Scientist: What surface does this minibinder cover on its target, an ECF-subfamily RNA polymerase sigma-24 subunit from unclassified Bacteroidales? Here are the starting sequences.

Target: MESTTTIAIPSLDEIYQKYHSVLCFFAYKFTRSYQEAEDIVHSVFEKIIDKKPDIQNEGALKSYLFSSVHNACLNTISKAGVRKKYTDYTTIHESGIDNSSYLIERVEAEILWEVFSKVDALPSECKKVFRMSYIEDMSNQEIADKLGISVNTVKSQKARAKQLLKDSLKELFVLAMAIIKYYN

Binder: MSLKEKIYRYMDLMERFFKNEEDEELKQEMKELFKEIEEMYEASGGLEQPYLYEFIYYFYQVHIA

Modelled complex:
């Protein structure tokens, strides 16, 4: 019907550049390997190119991307022999779990995107220290050694990042809690 | 209590936190509850409630830790 609506949605290359970093950090929380996280995110984008899923807007795109990466992470864990058959998790989601469960996951993925986007918007130096501390689980001393800075500098950069995030995330946390509780 | 139920309780505490961010008793309660949630999340292998867990994880790191 409408053949002119595609201008509002970024090209696949623009989507990759925008979401790649956030999706890798999300995947890292499961794989604990940055190389595996990158491989998973890359394969998710390859599947989007191949399957060309019907994505109506950027919110739906975010939900699709986070869900696809999450499912791929579960499959990787299953192949490593850590857990029995995570492929059943994907089948359960596709087998018609009620709409309220699906909608909650979509809302949650959107909320995580906003959180990670605020972290990504931090000034370069404190962003680096914050990610190393809270995403990569590095101690202050490990960060100091790796960056060639003092432990006191690491602490001050973490404090700067925390203060900036307190300011920028407060409204997000309040709104997100209301939305999550409404749909539960 | 299930993991999901504990996370929802944590979010109730988050709402109270924004009413009085200097409530040290509340902060201590939130620290203890988060540790319980973290243990349950790790026991699930990160498979149960990953989106909600990450949401409260960032709140914890920014405001409570």
């Amino acid at each position: 019907m409408e053949s002119t609506t595609t201008i509002a949605i970024p090209s696949l290359d623009e989507i990759y550049q925008k979401y790649h970093s956030v999706l890798c950090f999300f995947a890292y929380k499961f794989t604990r390997s940055y190389q595996e996280a990158e491989d998973i995110v890359h394969s998710v984008f390859e599947k989007i190119i191949d399957k060309k899923p019907d994505i109506q807007n950027e919110g739906a795109l975010k939900s699709y991307l986070f869900s696809s990466v999450h499912n791929a992470c579960l499959n990787t864990i299953s192949k490593a022999g850590v857990r029995k058959k995570y492929t059943d998790y994907t089948t359960i989601h596709e087998s018609g779990i009620d709409n309220s469960s699906y909608l909650i996951e979509r809302v949650e993925a959107e909320i995580l995107w906003e959180v990670f986007s605020k972290v990504d918007a931090l000034p370069s130096e404190c962003k680096k220290v914050f990610r190393m501390s809270y995403i990569e689980d590095m101690s202050n001393q490990e960060i100091a050694d790796k960056l060639g800075i003092s432990v006191n500098t690491v602490k001050s950069q973490k404090a700067r990042a925390k203060q900036l995030l307190k300011d920028s995330l407060k409204e997000l946390f309040v709104l997100a809690m209301a939305i999550i509780k409404y749909y539960n | 209590m299930s993991l999901k139920e504990k996370i929802y309780r944590y979010m109730d505490l988050m709402e109270r936190f924004f009413k009085n961010e200097e409530d040290e008793e509340l902060k201590q309660e939130m620290k203890e509850l988060f540790k319980e949630i973290e243990e349950m999340y790790e026991a699930s292998g990160g498979l149960e409630q990953p989106y909600l867990y990450e949401f409260i994880y960032y709140f914890y790191q920014v405001h409570i830790a």

Colleague: A mostly helical surface, where hydrophobic side chains such as the target's L112, F173 and M177 lie among lysines such as K166, K170 and K181. The binder covers it with its first and third helices and some loop residues. All the structures and binding effects here are computed, not measured in a laboratory. Each mutant is compared with the incumbent, the best binder so far.

Scientist: What about Q61H? The binder's Q61, in helix 3, rests on the target's Y134 and makes a backbone hydrogen bond to K162.

Colleague: It is predicted to be harmless, but no gain, so the starting design stays. Histidine keeps the Y134 contact and loses the hydrogen bond, which suggests that bond is dispensable.

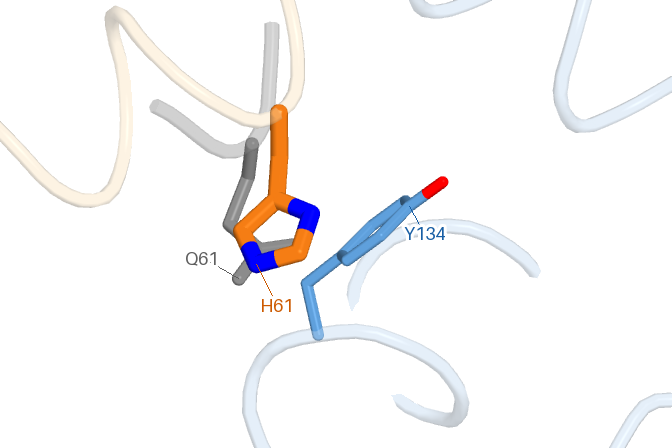
Q61H beside the target's Y134, with the old side chain gray, the new one orange and target residues blue, as in every close-up. Each close-up shows one of several predicted models, with close polar atoms joined by dashes; some don't hold up in repeat predictions, and the text doesn't count them.

Scientist: In helix 1, F18 lies against the target's K170, F173, V174 and M177. How does F18Y fare?

Colleague: This mutant is a better predicted binder and becomes the incumbent. Tyrosine touches the same residues, while the binder's Y8 gains a hydrogen bond to the target's I180 backbone. A hydroxyl may suit the border between hydrophobic surface and lysine, though no new contact at position 18 shows that.

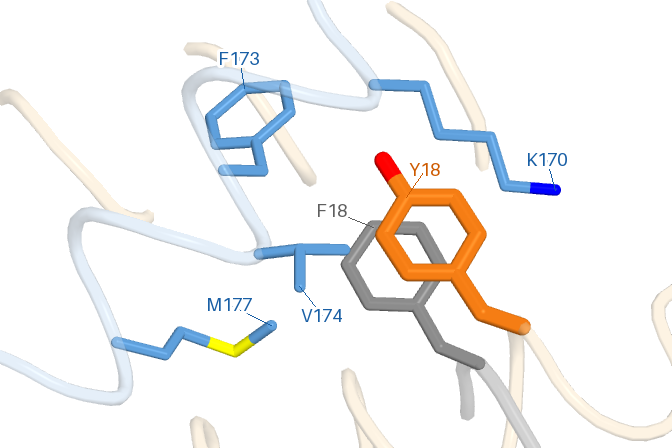
F18Y among the target's K170, F173, V174 and M177.

Scientist: And Y18W, putting a larger ring against those same residues?

Colleague: By the model, it is far less likely to bind, so tyrosine stays. Tryptophan has the same neighbors, and the contacts don't explain the drop.

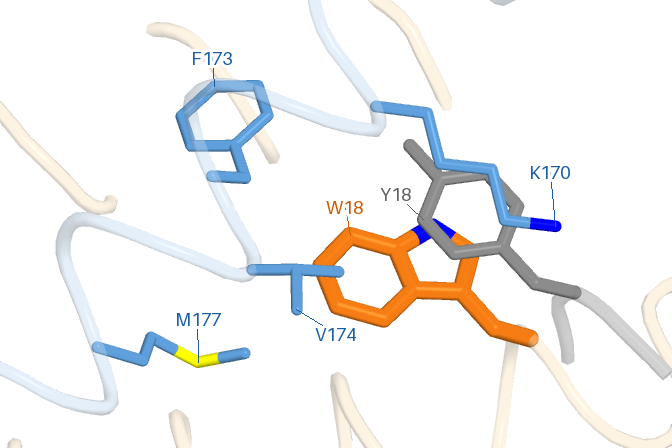
Y18W with the target's K170, F173, V174 and M177.

Scientist: What of L47I/H63W? In the incumbent, loop residue L47 has no consistent partner, and H63 in helix 3 touches the target's K166.

Colleague: The pair is expected to help, and both mutations carry forward. I47 meets the target's L74 and Y89, and W63 spreads over K166, L169, K170 and F173. The binder's G46 and Y51 also gain hydrogen bonds, to the target's H70 and S67. A broad indole plausibly suits lysine's hydrocarbon stem, but neither mutation can take the credit alone.

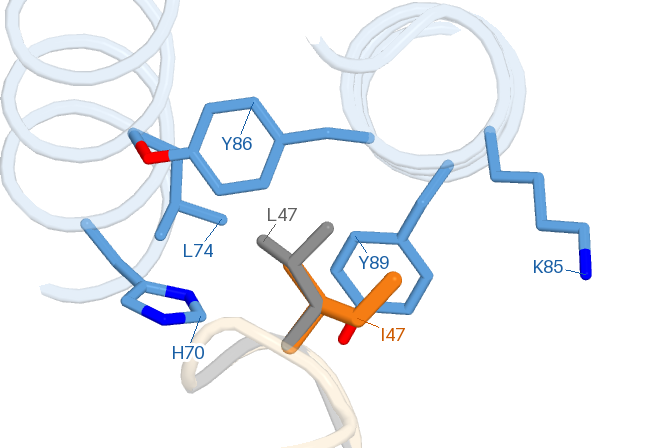
L47I, with the old binder laid onto the new pose, near the target's H70, L74, K85, Y86 and Y89.

Scientist: Take V62F/A65L. V62, in helix 3, sits among the target's F130, K162, L165 and K166, while the terminal A65 only grazes K162.

Colleague: That makes a much poorer predicted binder, and it is dropped. F62 adds the target's Y134 and L169, but L65 finds no lasting partner, and the binder's F55 and Y58 lose I180 and V119 respectively. The ring may be wedging helix 3 away, although the leucine could share the blame.

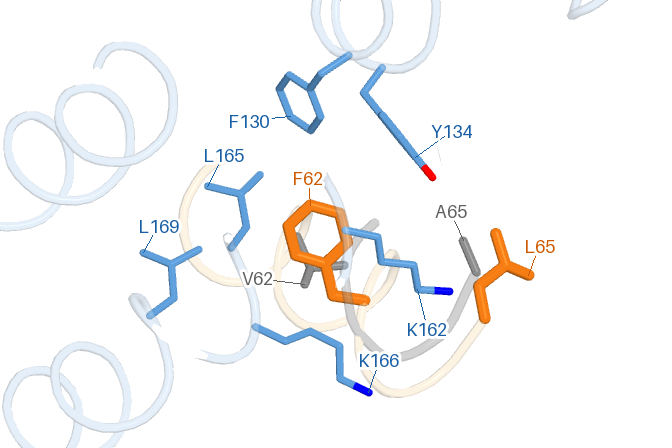
V62F/A65L with the target's F130, Y134, K162, L165, K166 and L169.

Scientist: How about V62I alone, in that same pocket?

Colleague: Predicted binding is about the same, so valine stays. Isoleucine keeps the same partners, though the binder's Y51 loses its bond to the target's S67. The pocket seems to accept an extra carbon without rewarding it.

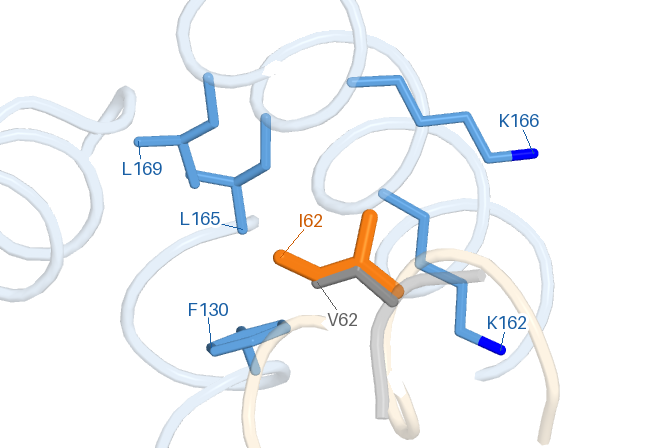
V62I among the target's F130, K162, L165, K166 and L169.

Scientist: Y51, in helix 3, touches the target's F66, E105, E108 and L112, with hydrogen bonds to E105 and the S67 backbone. What does Y51A do?

Colleague: It is expected to hurt, and is not kept. Alanine touches the target's I104, E108 and L112, but loses F66 and the hydrogen bonds. This partly polar site probably favors tyrosine's combination of ring and hydroxyl.

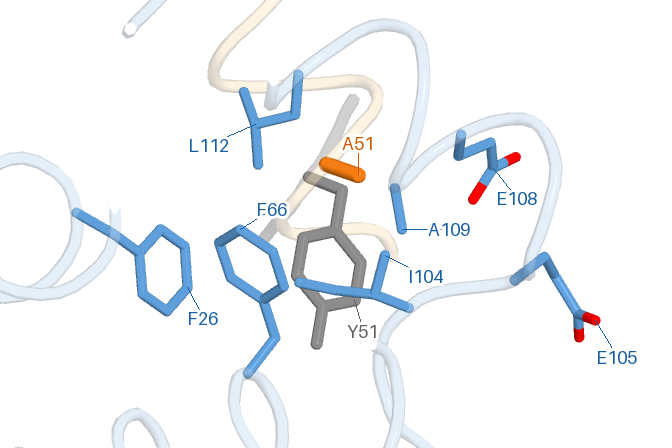
Y51A near the target's F26, F66, E105, E108 and L112.

Scientist: In the loop, I47 leans on the target's L74 and Y89. What happens with I47W?

Colleague: The mutant is about as likely to bind, by the model, and isoleucine remains. Tryptophan switches to the target's F26, K29, F30 and H93, and the binder's G46 moves its backbone hydrogen bond from H70 to K29. The loop apparently has more than one comparable resting place.

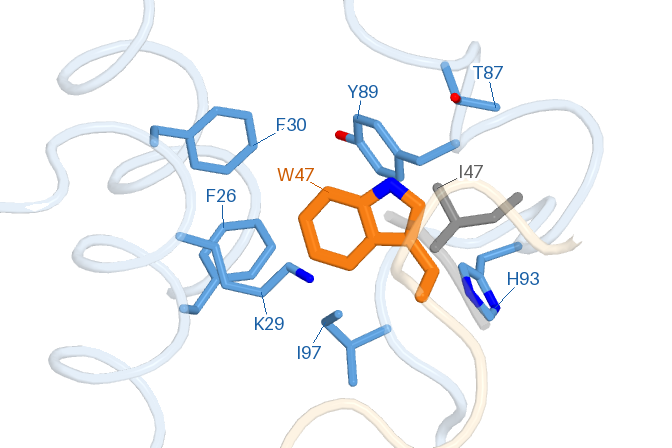
I47W with the target's F26, K29, F30, Y89 and H93.

Scientist: D12 and E15, in helix 1, both form salt bridges to the target's K181, and E15 also touches M177. What about D12Q/E15D?

Colleague: It is predicted to be very harmful, so both are discarded. Q12 has no regular partner, while D15 keeps the salt bridge and the M177 contact. The binder's M14 also leaves the target's F173. Removing one charge and shortening the other side chain may unsettle helix 1, but their effects can't be separated.

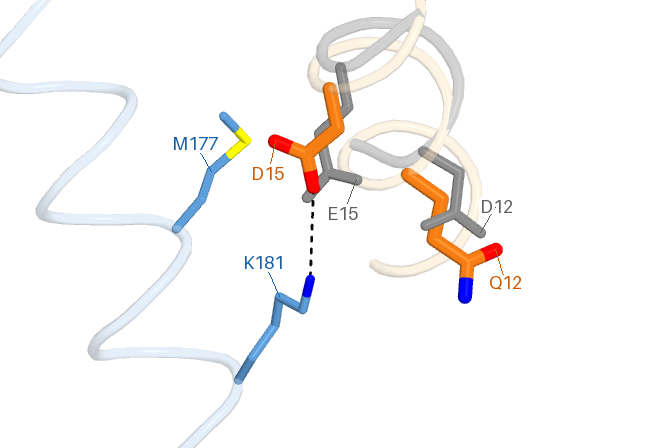
D12Q/E15D beside the target's M177 and K181.

Scientist: And E15T/L52A? E15 has those same partners, and L52, in helix 3, contacts the target's E108 and I180.

Colleague: Expect these to hurt binding badly; neither stays. T15 hardly reaches the target's M177 or K181, A52 loses its hold, and the binder's M14 and Y18 both come off F173. Lost charge and lost packing are both plausible causes.

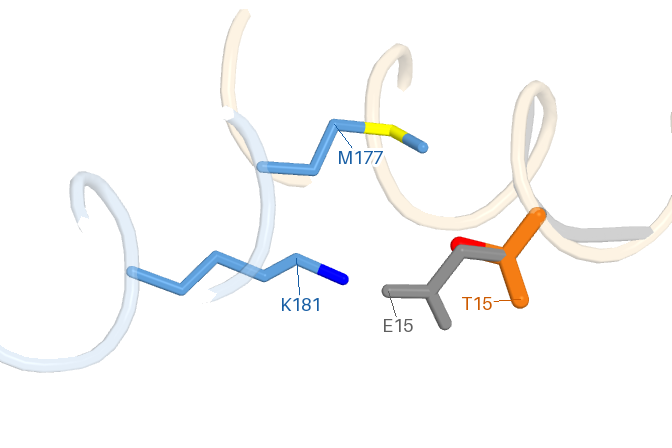
E15T, with the old binder laid onto the new pose, near the target's M177 and K181.

Scientist: Consider M14W/E54R. M14, in helix 1, lies on the target's F173 and M177, and E54, in helix 3, on K29 and L112.

Colleague: The result is a far poorer predicted binder, so the incumbent holds. The pose shifts: W14 adds the target's V174, the binder's Y18 loses F173 and M177, and R54 keeps only L112. Tryptophan may crowd its neighbor, or arginine may be repelled by the target's K29, or both.

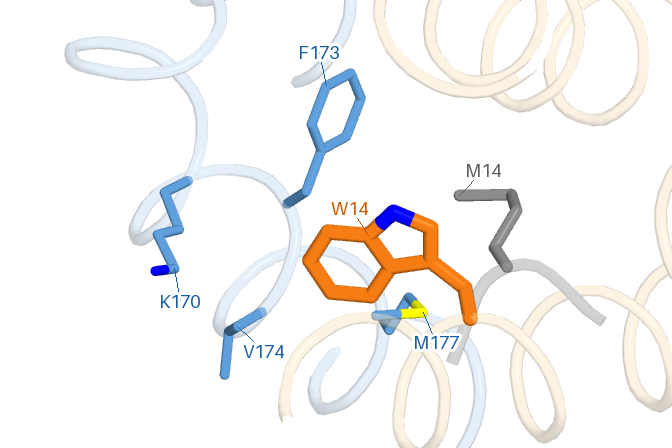
M14W with the target's K170, F173, V174 and M177.

Scientist: What about Q61R, where the glutamine now touches just the target's Y134?

Colleague: The model makes this one less likely to bind, and glutamine stays. Arginine still meets Y134, but the binder's distant G46, I47 and P50 lose contacts with the target's H70 or L74. Positive charge may be unwelcome near the target's lysines, since largely neutral histidine is tolerated, but the local contacts offer no explanation.

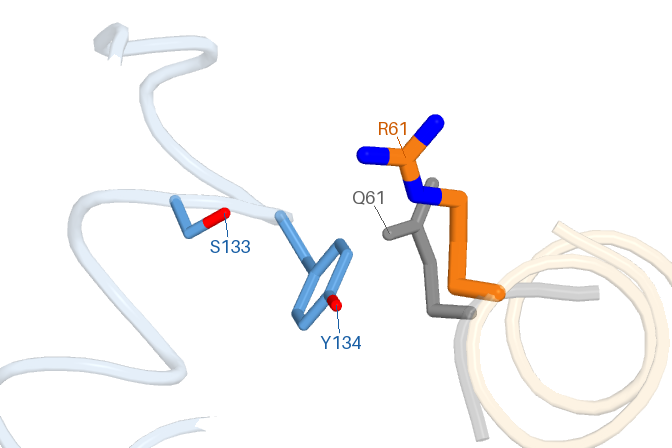
Q61R beside the target's S133 and Y134.

Scientist: How does M14Q do, replacing the methionine against the target's F173 and M177?

Colleague: It is predicted to be harmful, and is left behind. Glutamine keeps F173 but loses M177, and the binder's D12 loses its salt bridge to the target's K181. A polar amide is probably a poor match for this greasy patch.

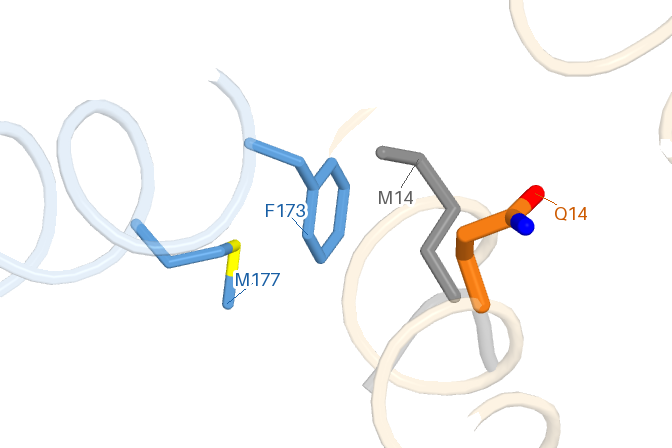
M14Q with the target's F173 and M177.

Scientist: F59, in helix 3, also packs against the target's F173. What does F59L do?

Colleague: It gives a better predicted binder, our new incumbent. Leucine touches the target's L169 as well as F173. The binder's M11 and E15 gain F173 and its F55 gains V115, although M14 and E15 leave M177 and D12 loses its salt bridge. The smaller side chain may let both helices settle around F173.

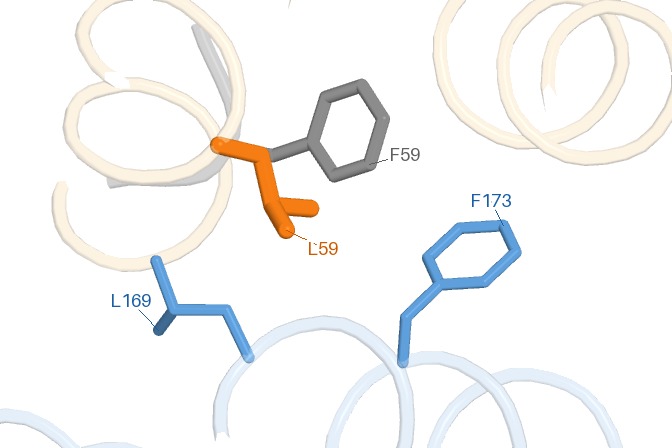
F59L against the target's L169 and F173.

Scientist: M14 now touches only the target's F173. How about M14F?

Colleague: That is expected to hurt, so methionine remains. Phenylalanine adds no partner, the binder's L59 loses the target's L169, and its E21 trades a salt bridge to K170 for one to K166. Taken with glutamine, this suggests position 14 needs flexibility as well as hydrophobicity.

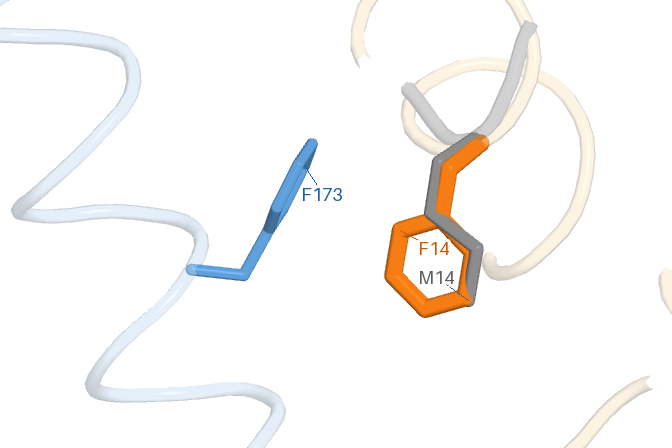
M14F beside the target's F173.

Scientist: G46, in the loop, makes a backbone hydrogen bond to the target's H70. And G46Q?

Colleague: It is predicted to be neutral, and glycine is retained. Glutamine preserves the bond, which needs no particular side chain, and adds a contact with the target's F30 that seems to contribute little.

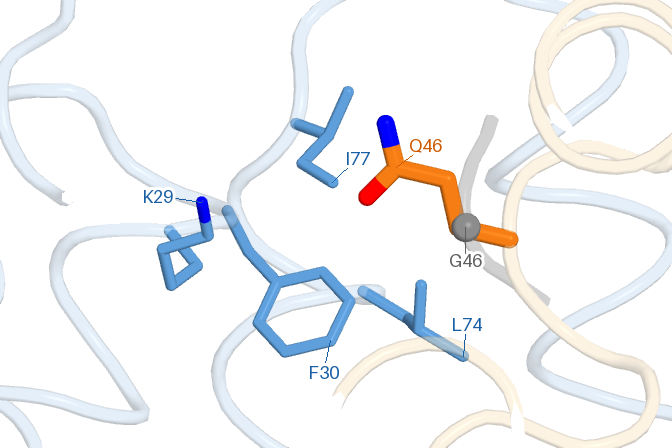
G46Q near the target's K29, F30, L74 and I77.

Scientist: E54 touches the target's L112 and K29, and now forms a salt bridge with that lysine. What of E54L?

Colleague: By the model, binding is neither more nor less likely, so glutamate stays. Leucine gives up the salt bridge, keeps both neighbors and adds the target's F26. Hydrophobic packing may make up for the lost charge pair.

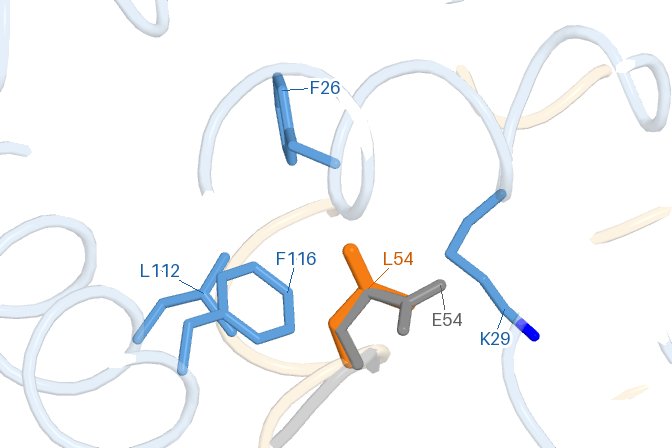
E54L among the target's F26, K29, L112 and F116.

Scientist: What about Y18W in this incumbent, where tyrosine rests on the target's K170 and F173?

Colleague: Here it is predicted to be harmless, though not helpful, and tyrosine remains. Tryptophan keeps both partners, while the binder's E15 loses its salt bridge to the target's K181. The earlier large penalty therefore seems to depend on the surroundings, which now include I47, L59 and W63 in the binder.

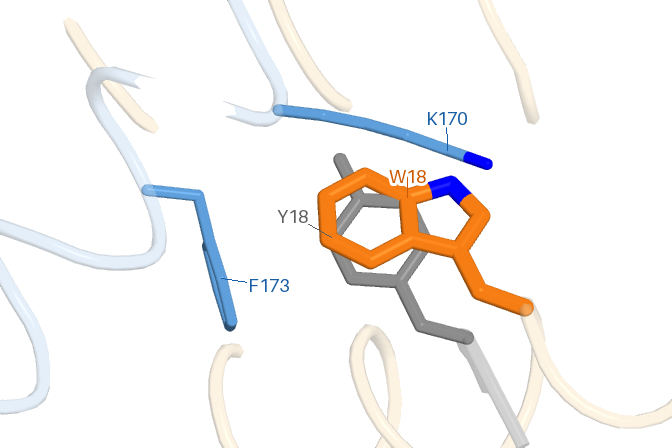
Y18W against the target's K170 and F173.

Scientist: Which design comes out best overall?

Colleague: The one with F18Y/L47I/F59L/H63W, a far better predicted binder than the start, with a confidently modelled interface.

Its sequence: MSLKEKIYRYMDLMERFYKNEEDEELKQEMKELFKEIEEMYEASGGIEQPYLYEFIYYLYQVWIA

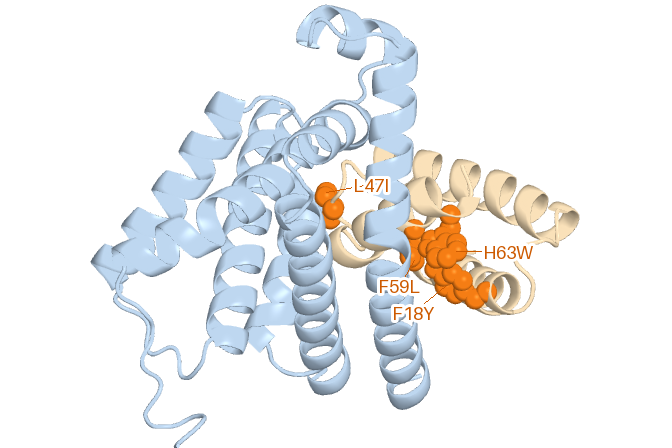
The final complex, with the target pale blue, the binder pale orange and side chains that differ from the start as orange spheres.

Scientist: So what does this target want from a binder?

Colleague: The predictions favor close, mostly hydrophobic packing around the target's F173, from the binder's M11, M14, Y18, F55 and L59. That means flexible methionine at 14, tyrosine at 18 and leucine rather than phenylalanine at 59. Along helix 3, they favor tyrosine at 51 for the partly polar site around the target's E105 and E108, and valine or isoleucine at 62. The binder's Y58 covers the target's V115, F116 and F130, though no mutant probes it.

W63 along the target's K166 and K170 is favored together with I47. The binder's E15 and E21 pair with the target's K181 and K170, but their individual worth is unresolved. Positions 46, 47 and 54 allow some variety.

The predictions argue against glutamine or phenylalanine at 14, alanine at 51 and arginine at 61. Shortening E15, or introducing F62 or R54, also looks risky, though each appears only with a second mutation. Bigger rings and extra contacts don't reliably improve predicted binding; the fit with neighboring side chains seems to matter more.